Biochemist: The target is gluconokinase from Aquiflexum: MGLPGSGKSFFAKRFAAKMGAEYISSDALRIEMGLRGKYLSKNKTDVYLKMAERAKDWIRKNKSVVLDATFFQKKYRELIYSIAEANQISLHLILVQADENIIQQRLSVPRKDSEADHSVYLKIKDKFEPIEKSFLLLDSTNENLEEILIKAHKYILRPNEQK

The starting design is a 66-residue minibinder: NPDAPLPNETPEERVARLARLTPPLVIAASLDGEGDDAGDDAADDSEEVRRRVRAMMRRIRRDPRQ

Predicted structure:
Amino acid sequence: MGLPGSGKSFFAKRFAAKMGAEYISSDALRIEMGLRGKYLSKNKTDVYLKMAERAKDWIRKNKSVVLDATFFQKKYRELIYSIAEANQISLHLILVQADENIIQQRLSVPRKDSEADHSVYLKIKDKFEPIEKSFLLLDSTNENLEEILIKAHKYILRPNEQK
Amino acid sequence: NPDAPLPNETPEERVARLARLTPPLVIAASLDGEGDDAGDDAADDSEEVRRRVRAMMRRIRRDPRQ
């Protein structure tokens, strides 16, 4: 979970590979489902429901799963919580963020385009519903990927005491 | 005690062993990509969207072997 330009997908993909987990990305699913360029809420719901379905399938095969999406809305987080509860497995929430200067650099936009991309960032930041469970906060920079991978590994080794 | 380290076990070996015993479900989140654009807030809170999400949650809770 996190804000645009935070480096989430770079982290999540590498973390999944390092732990031997299946990687499920909302962006990749959108392309697979033929929903590229379709940003209505019904399309977003379709994507998150598909993510949940795929995660269930891997969990039943005894595979670890990393879900890569914003999850800024509580209802989609709760969908994933219900999977973990029903299957009696550990759930770990990792929020990847970066300071606004780093986000601006990563978006690599002209001033006008930056304002448009920054506008999307601000809208989602404003609408990010409070996270109701314990989570790990990772501060992404241009140079600290290995450090945050180590922090994430240490985090998932702990017993999950949050429900 | 499955959480205890095994003799001569590296940290990487321990993570792999514990993952096989109790595979974690991890949410890695951030606001990345256009797929999560907040441009349609009213439809996002529609009764239809809430109904679909609740229905899926009920299905998950009643059949954990899916």

Structural biologist: Every structure and outcome here is a prediction, with no measured affinity behind it.

Biochemist: The first step is M57F, in the binder's second helix. What does the methionine touch?

Structural biologist: The starting design has no reliable placement on the target, so its residues have no partners we can name. The mutant scores below it. The phenylalanine is no better placed, leaving the drop unexplained, and the starting design remains the parent.

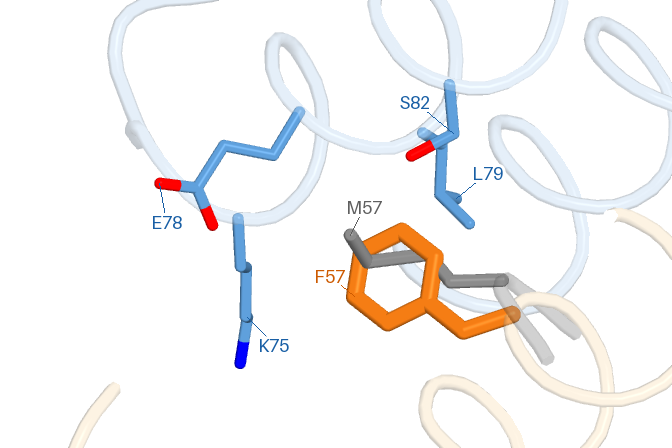
M57F near target K75, E78, L79 and S82, with the old side chain in gray, the new one in orange and target residues in blue. Only one of the repeated predictions is pictured each time, with dashes for its possible hydrogen bonds; the discussion ignores those that don't recur across predictions.

Biochemist: What about A29F, in the binder's strand?

Structural biologist: It scores level with the parent and is not kept. The ring does find target T70, F71, L93, L95, F128 and I131, while its backbone pairs with I94 and V96. That mostly hydrophobic patch suits an aromatic group, yet the contacts bring no clear gain.

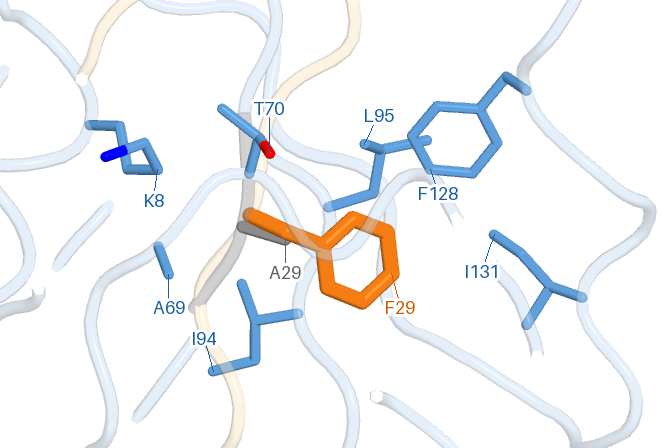
A29F with target T70, I94, L95, F128 and I131.

Biochemist: And V26E, which puts a charge on that strand?

Structural biologist: That is computed to be unfavorable. The binding mode stays uncertain, but glutamate favors strands less than valine and is costly to bury, so either could contribute.

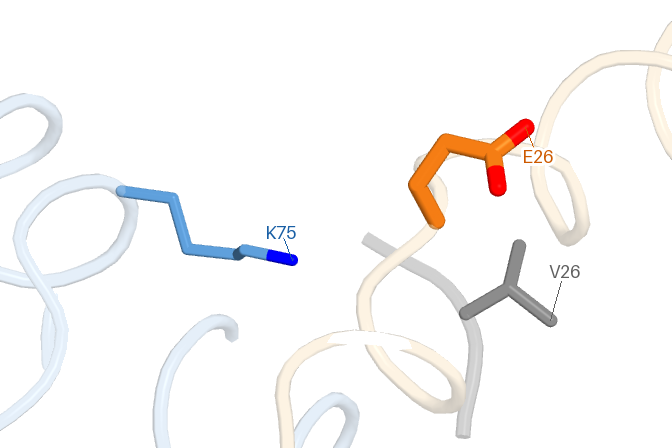
V26E and target K75, with the old binder overlaid on the new pose.

Biochemist: How does the neighboring mutation, I27W, fare?

Structural biologist: It is predicted to bind more weakly. Tryptophan is much bulkier and lacks isoleucine's strand-friendly beta branch, though without a trustworthy complex I can't point to a clash.

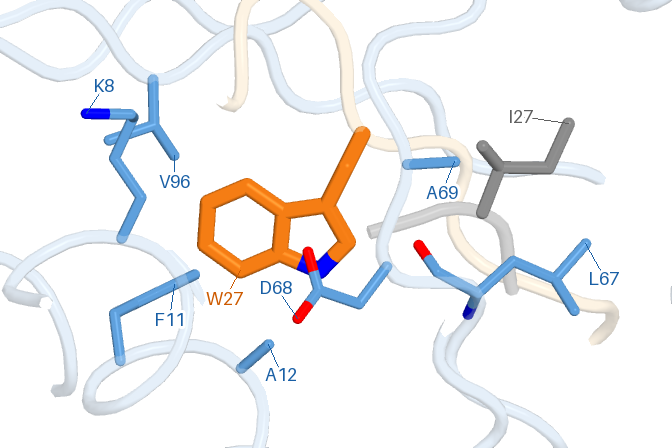
I27W among target K8, F11, A12, L67 and V96, with the old binder superimposed on the new pose.

Biochemist: Next is I27L+L31V+M56L, spanning the strand, the following loop and the second helix.

Structural biologist: The combination is inferior by the score. All three swaps preserve hydrophobic character, but none yields dependable contacts, and their effects can't be separated.

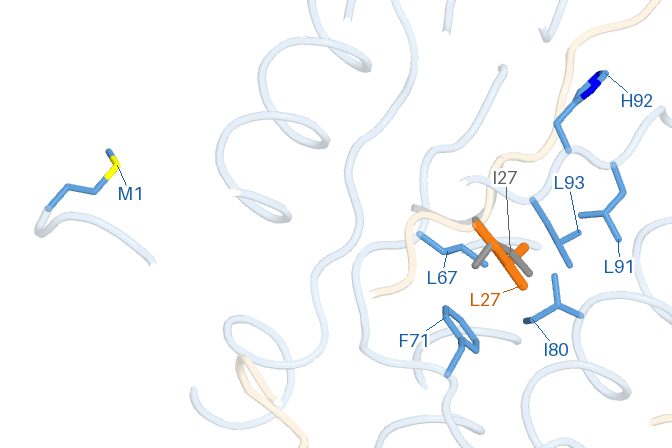
I27L beside target L67, F71, I80, L91 and L93.

Biochemist: What happens with S30F+M57T+I60N?

Structural biologist: It scores below the parent. The strand takes on an aromatic ring while the second helix trades two greasy side chains for polar ones that favor helices less. Any of these might matter, as the docking remains unresolved.

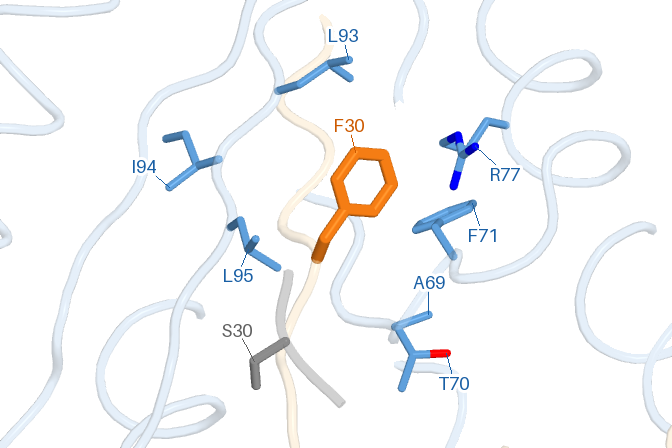
S30F near target A69, T70, F71 and L93, with the old binder overlaid on the new pose.

Biochemist: Then P24H+L25W+D44L, two mutations early in the strand and one in the second helix?

Structural biologist: Predicted binding is essentially unchanged. The larger rings and the added leucine still leave the binder without a definite site, so we keep the parent.

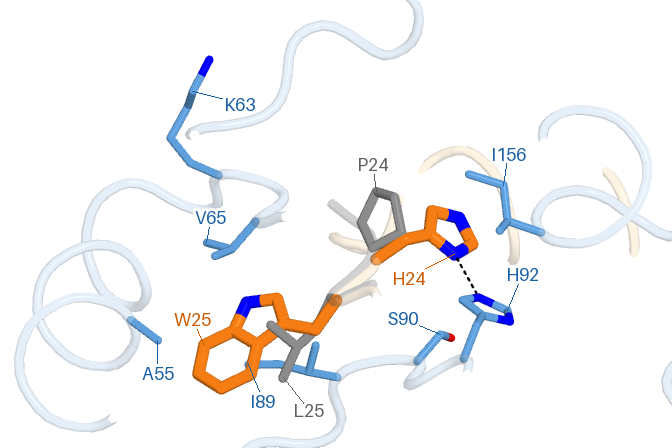
L25W and P24H with target K63, V65, I89, S90 and H92.

Biochemist: And L25Y+I27L+R52L?

Structural biologist: This set is computed to be unfavorable, and its position on the target is unclear. Every variant so far that replaces binder I27 has lost ground, which hints that isoleucine suits the strand, though only the tryptophan comes alone.

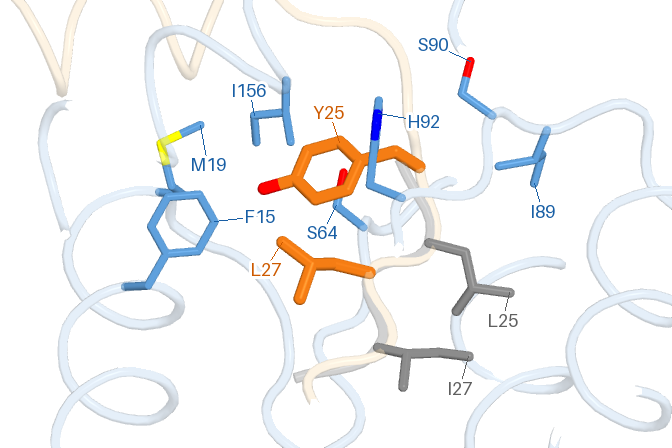
L25Y and I27L with target F15, M19, I89, H92 and I156.

Biochemist: What does L25F+D37A+R65Q do?

Structural biologist: It scores about the same as the parent and is set aside. Putting a ring on the strand and removing two loop charges reveals no convincing interface.

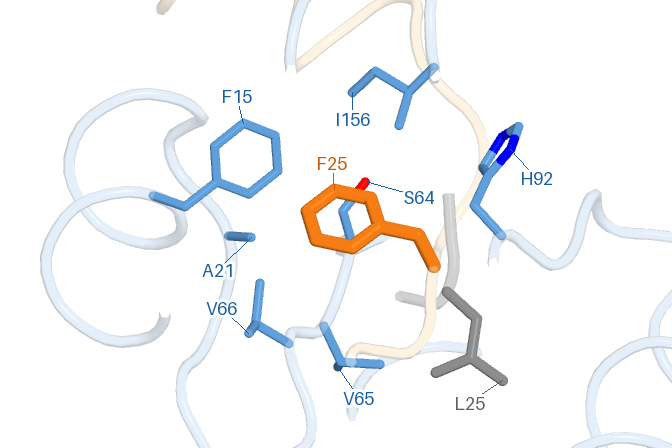
L25F near target F15, V65, V66, H92 and I156.

Biochemist: How about R52L on its own, in the second helix?

Structural biologist: It is predicted to bind more weakly, so it may also have contributed to the earlier triple's decline. The lost positive charge could matter, but there are no firm contacts to judge by.

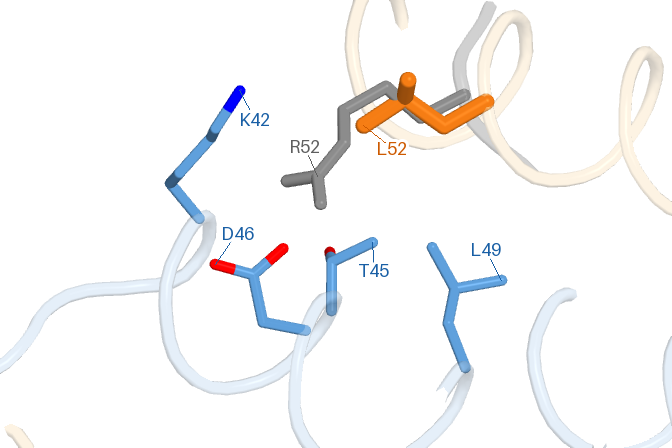
R52L with target K42, T45, D46 and L49.

Biochemist: Now S30N, at the end of the strand, where the serine has no established partner.

Structural biologist: It scores far above the parent and replaces it. The binder now has a defined position, with N30 resting against target K8 and forming a backbone hydrogen bond with A69. Asparagine can both donate and accept hydrogen bonds, and it often suits the point where a strand turns into a loop. It plausibly helps fix the strand's alignment, although these local contacts hardly account for so large a gain.

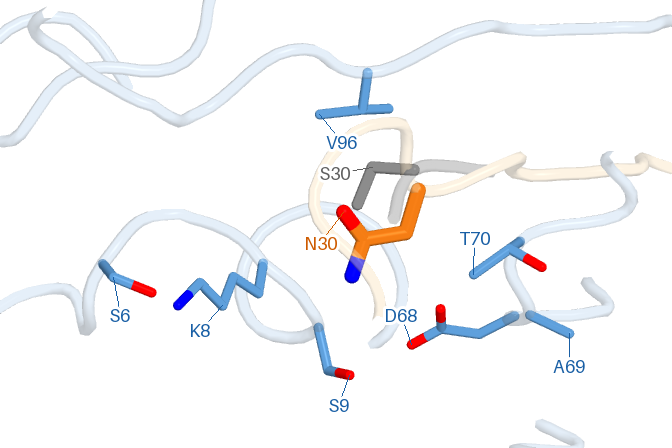
S30N amid target S6, K8, S9, D68, A69 and T70.

Biochemist: On that new parent, what about I60L in the second helix?

Structural biologist: The isoleucine leans on target I83. With leucine, the score hardly moves. It keeps I83 and also reaches A52, K56 and L79. Binder R59 gains a salt bridge to target E53, while binder M57 loses target S82. The site seems to accept either aliphatic shape, and I60 stays.

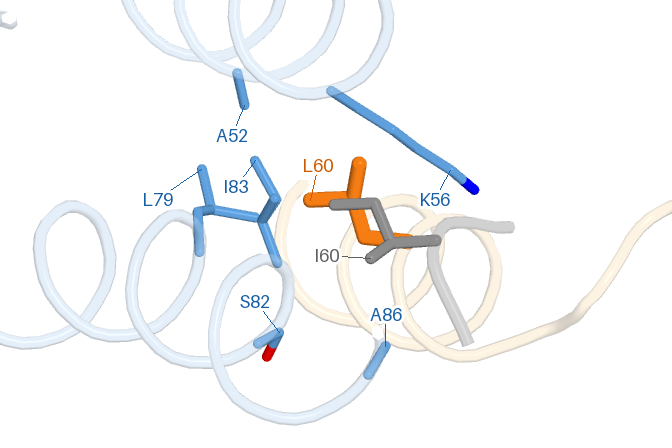
I60L against target A52, K56, L79 and I83.

Biochemist: What do the old residues touch in A28I+A43S+V49T?

Structural biologist: Binder A28 pairs its backbone with target L67. In the second helix, A43 grazes target S41 and V49 sits against target K75. The triple is superior by the score and becomes the parent.

I28 keeps the L67 pairing, adds one with A69, and nestles against target F11, A12 and V66. T49 hydrogen-bonds to K75 and touches S41 and T45, whereas S43 has no lasting partner. Elsewhere, binder E12 reaches target K18 and binder D32 forms a salt bridge with target K123, though binder V26 loses target I94. Filling a hydrophobic space with isoleucine and offering a hydroxyl to a polar surface are both plausible gains, but neither mutation is isolated.

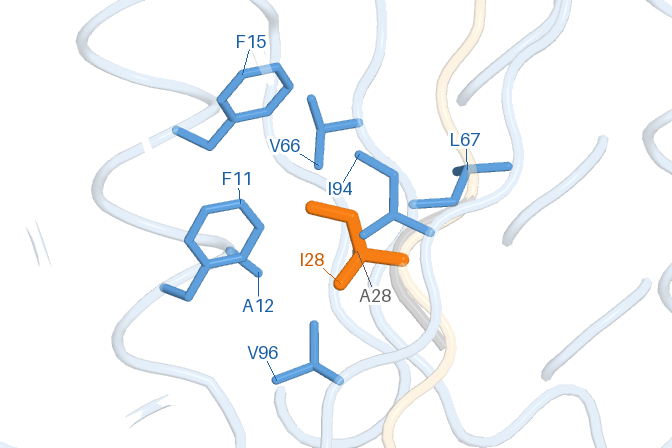
A28I with target F11, A12, F15, V66 and L67.

Biochemist: And A19Q+D37S+D45S?

Structural biologist: All three old residues make only glancing contact: A19, in the first helix, with target M19 and S64; D37, in the long loop, with F72 and K127; and D45, in the second helix, with S41. The change is computed to be neutral and is not carried forward.

Q19 and S45 have no persistent partners, and S37 just brushes target K44 and F72. Binder L31 gains a backbone hydrogen bond to target K127, but binder E12 loses its salt bridge with target K18 and binder R14 leaves target L157. Gains and losses may simply cancel.

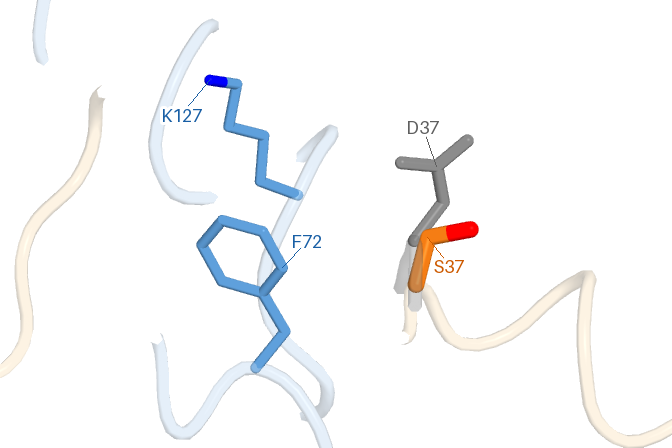
D37S with target F72 and K127.

Biochemist: How does P23S+I60M+R61L compare?

Structural biologist: Binder P23, just before the strand, lies against target N62, K63 and S64. I60 contacts K56 and I83, and R61 skims S82 and A86. The mutant is predicted to bind more weakly, so the parent stands.

S23 only grazes N62, S64 and I89. M60 retains its partners and adds A52, while L61 stays as marginal as the arginine. Losing proline's rigidity and snug fit is a reasonable suspect, but the three changes come together. The first helix again loses target K18 and L157, which accompanied no decline in the previous step.

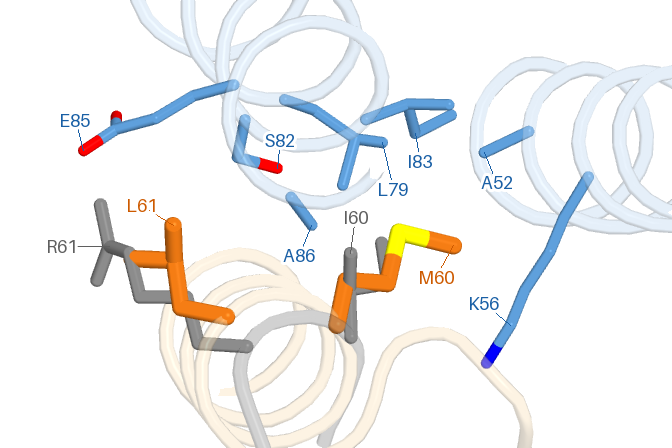
I60M and R61L near target A52, K56, S82, I83 and A86.

Biochemist: What about P24I, at the start of the strand?

Structural biologist: The proline touches target M19 and S64 and pairs its backbone with V65. The isoleucine version scores above the parent and is kept.

I24 holds on to M19 and V65 and adds a backbone hydrogen bond to S64. Binder A19 also bonds to S64, and binder P23 shifts toward target I59 and I89, while the bridge from binder D32 to target K123 disappears. Unlike proline, isoleucine has a backbone NH and favors strands, which probably helps here. Histidine supplied that NH too, without a gain, but alongside other mutations in a binder with no settled position.

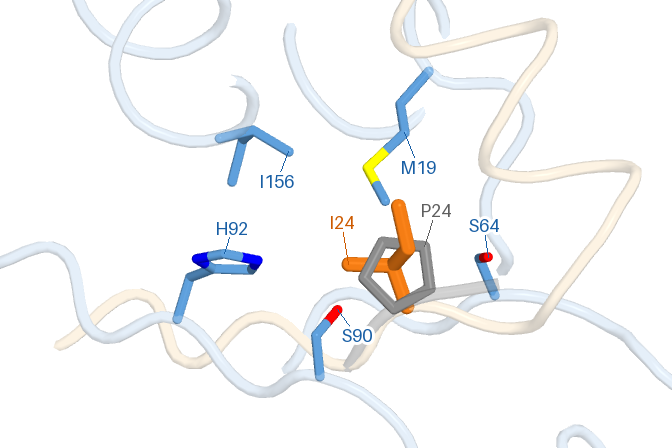
P24I with target M19, S64, S90, H92 and I156.

Biochemist: Which design comes out best overall?

Structural biologist: The one carrying P24I+A28I+S30N+A43S+V49T. It scores far above the starting design and has a confidently predicted interface.

Its sequence is: NPDAPLPNETPEERVARLARLTPILVIIANLDGEGDDAGDDASDDSEETRRRVRAMMRRIRRDPRQ

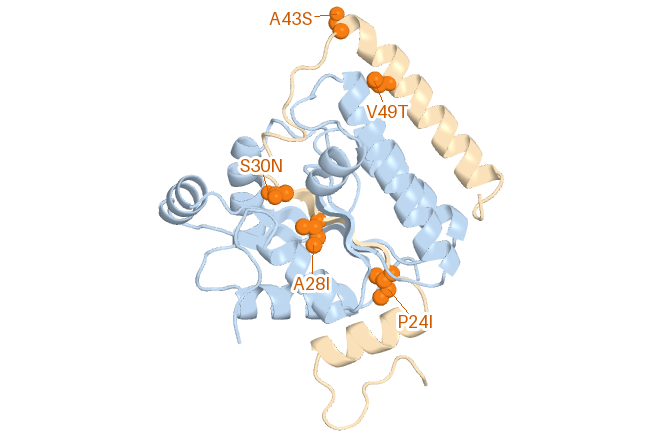
The whole final complex, with the target in pale blue, the binder in pale orange and side chains that differ from the start as orange spheres.

Biochemist: So what does this target want from a binder?

Structural biologist: The predictions favor a strand that pairs along both edges, with target V65, L67 and A69 on one side and S90, H92, I94 and V96 on the other. Its side chains are mostly aliphatic. Binder L25 and I27 face target I80 and its hydrophobic neighbors, while V26 and I28 cover F11, F15 and V66. Isoleucine is favored over proline at binder position 24, and asparagine at 30, where it hydrogen-bonds to the backbone of target K8.

The helices flank this core. Binder V15 meets target M19, I156 and L157, and binder M56, M57 and I60 cover the area around target L79 and I83. Polar partners complete the modelled interface: binder E12 with target K18, binder T49 with target K75, and binder R52 with target D46.

The changes to avoid are glutamate at binder position 26, tryptophan at 27, leucine at 52 and phenylalanine at 57, with the caveat that each lost ground before the binder had a defined site. Replacing P23 also deserves caution. Extra contacts alone are not enough, as A29F and I60L show. The predictions favor a well-aligned strand whose side chains fit the hydrophobic surface on both faces.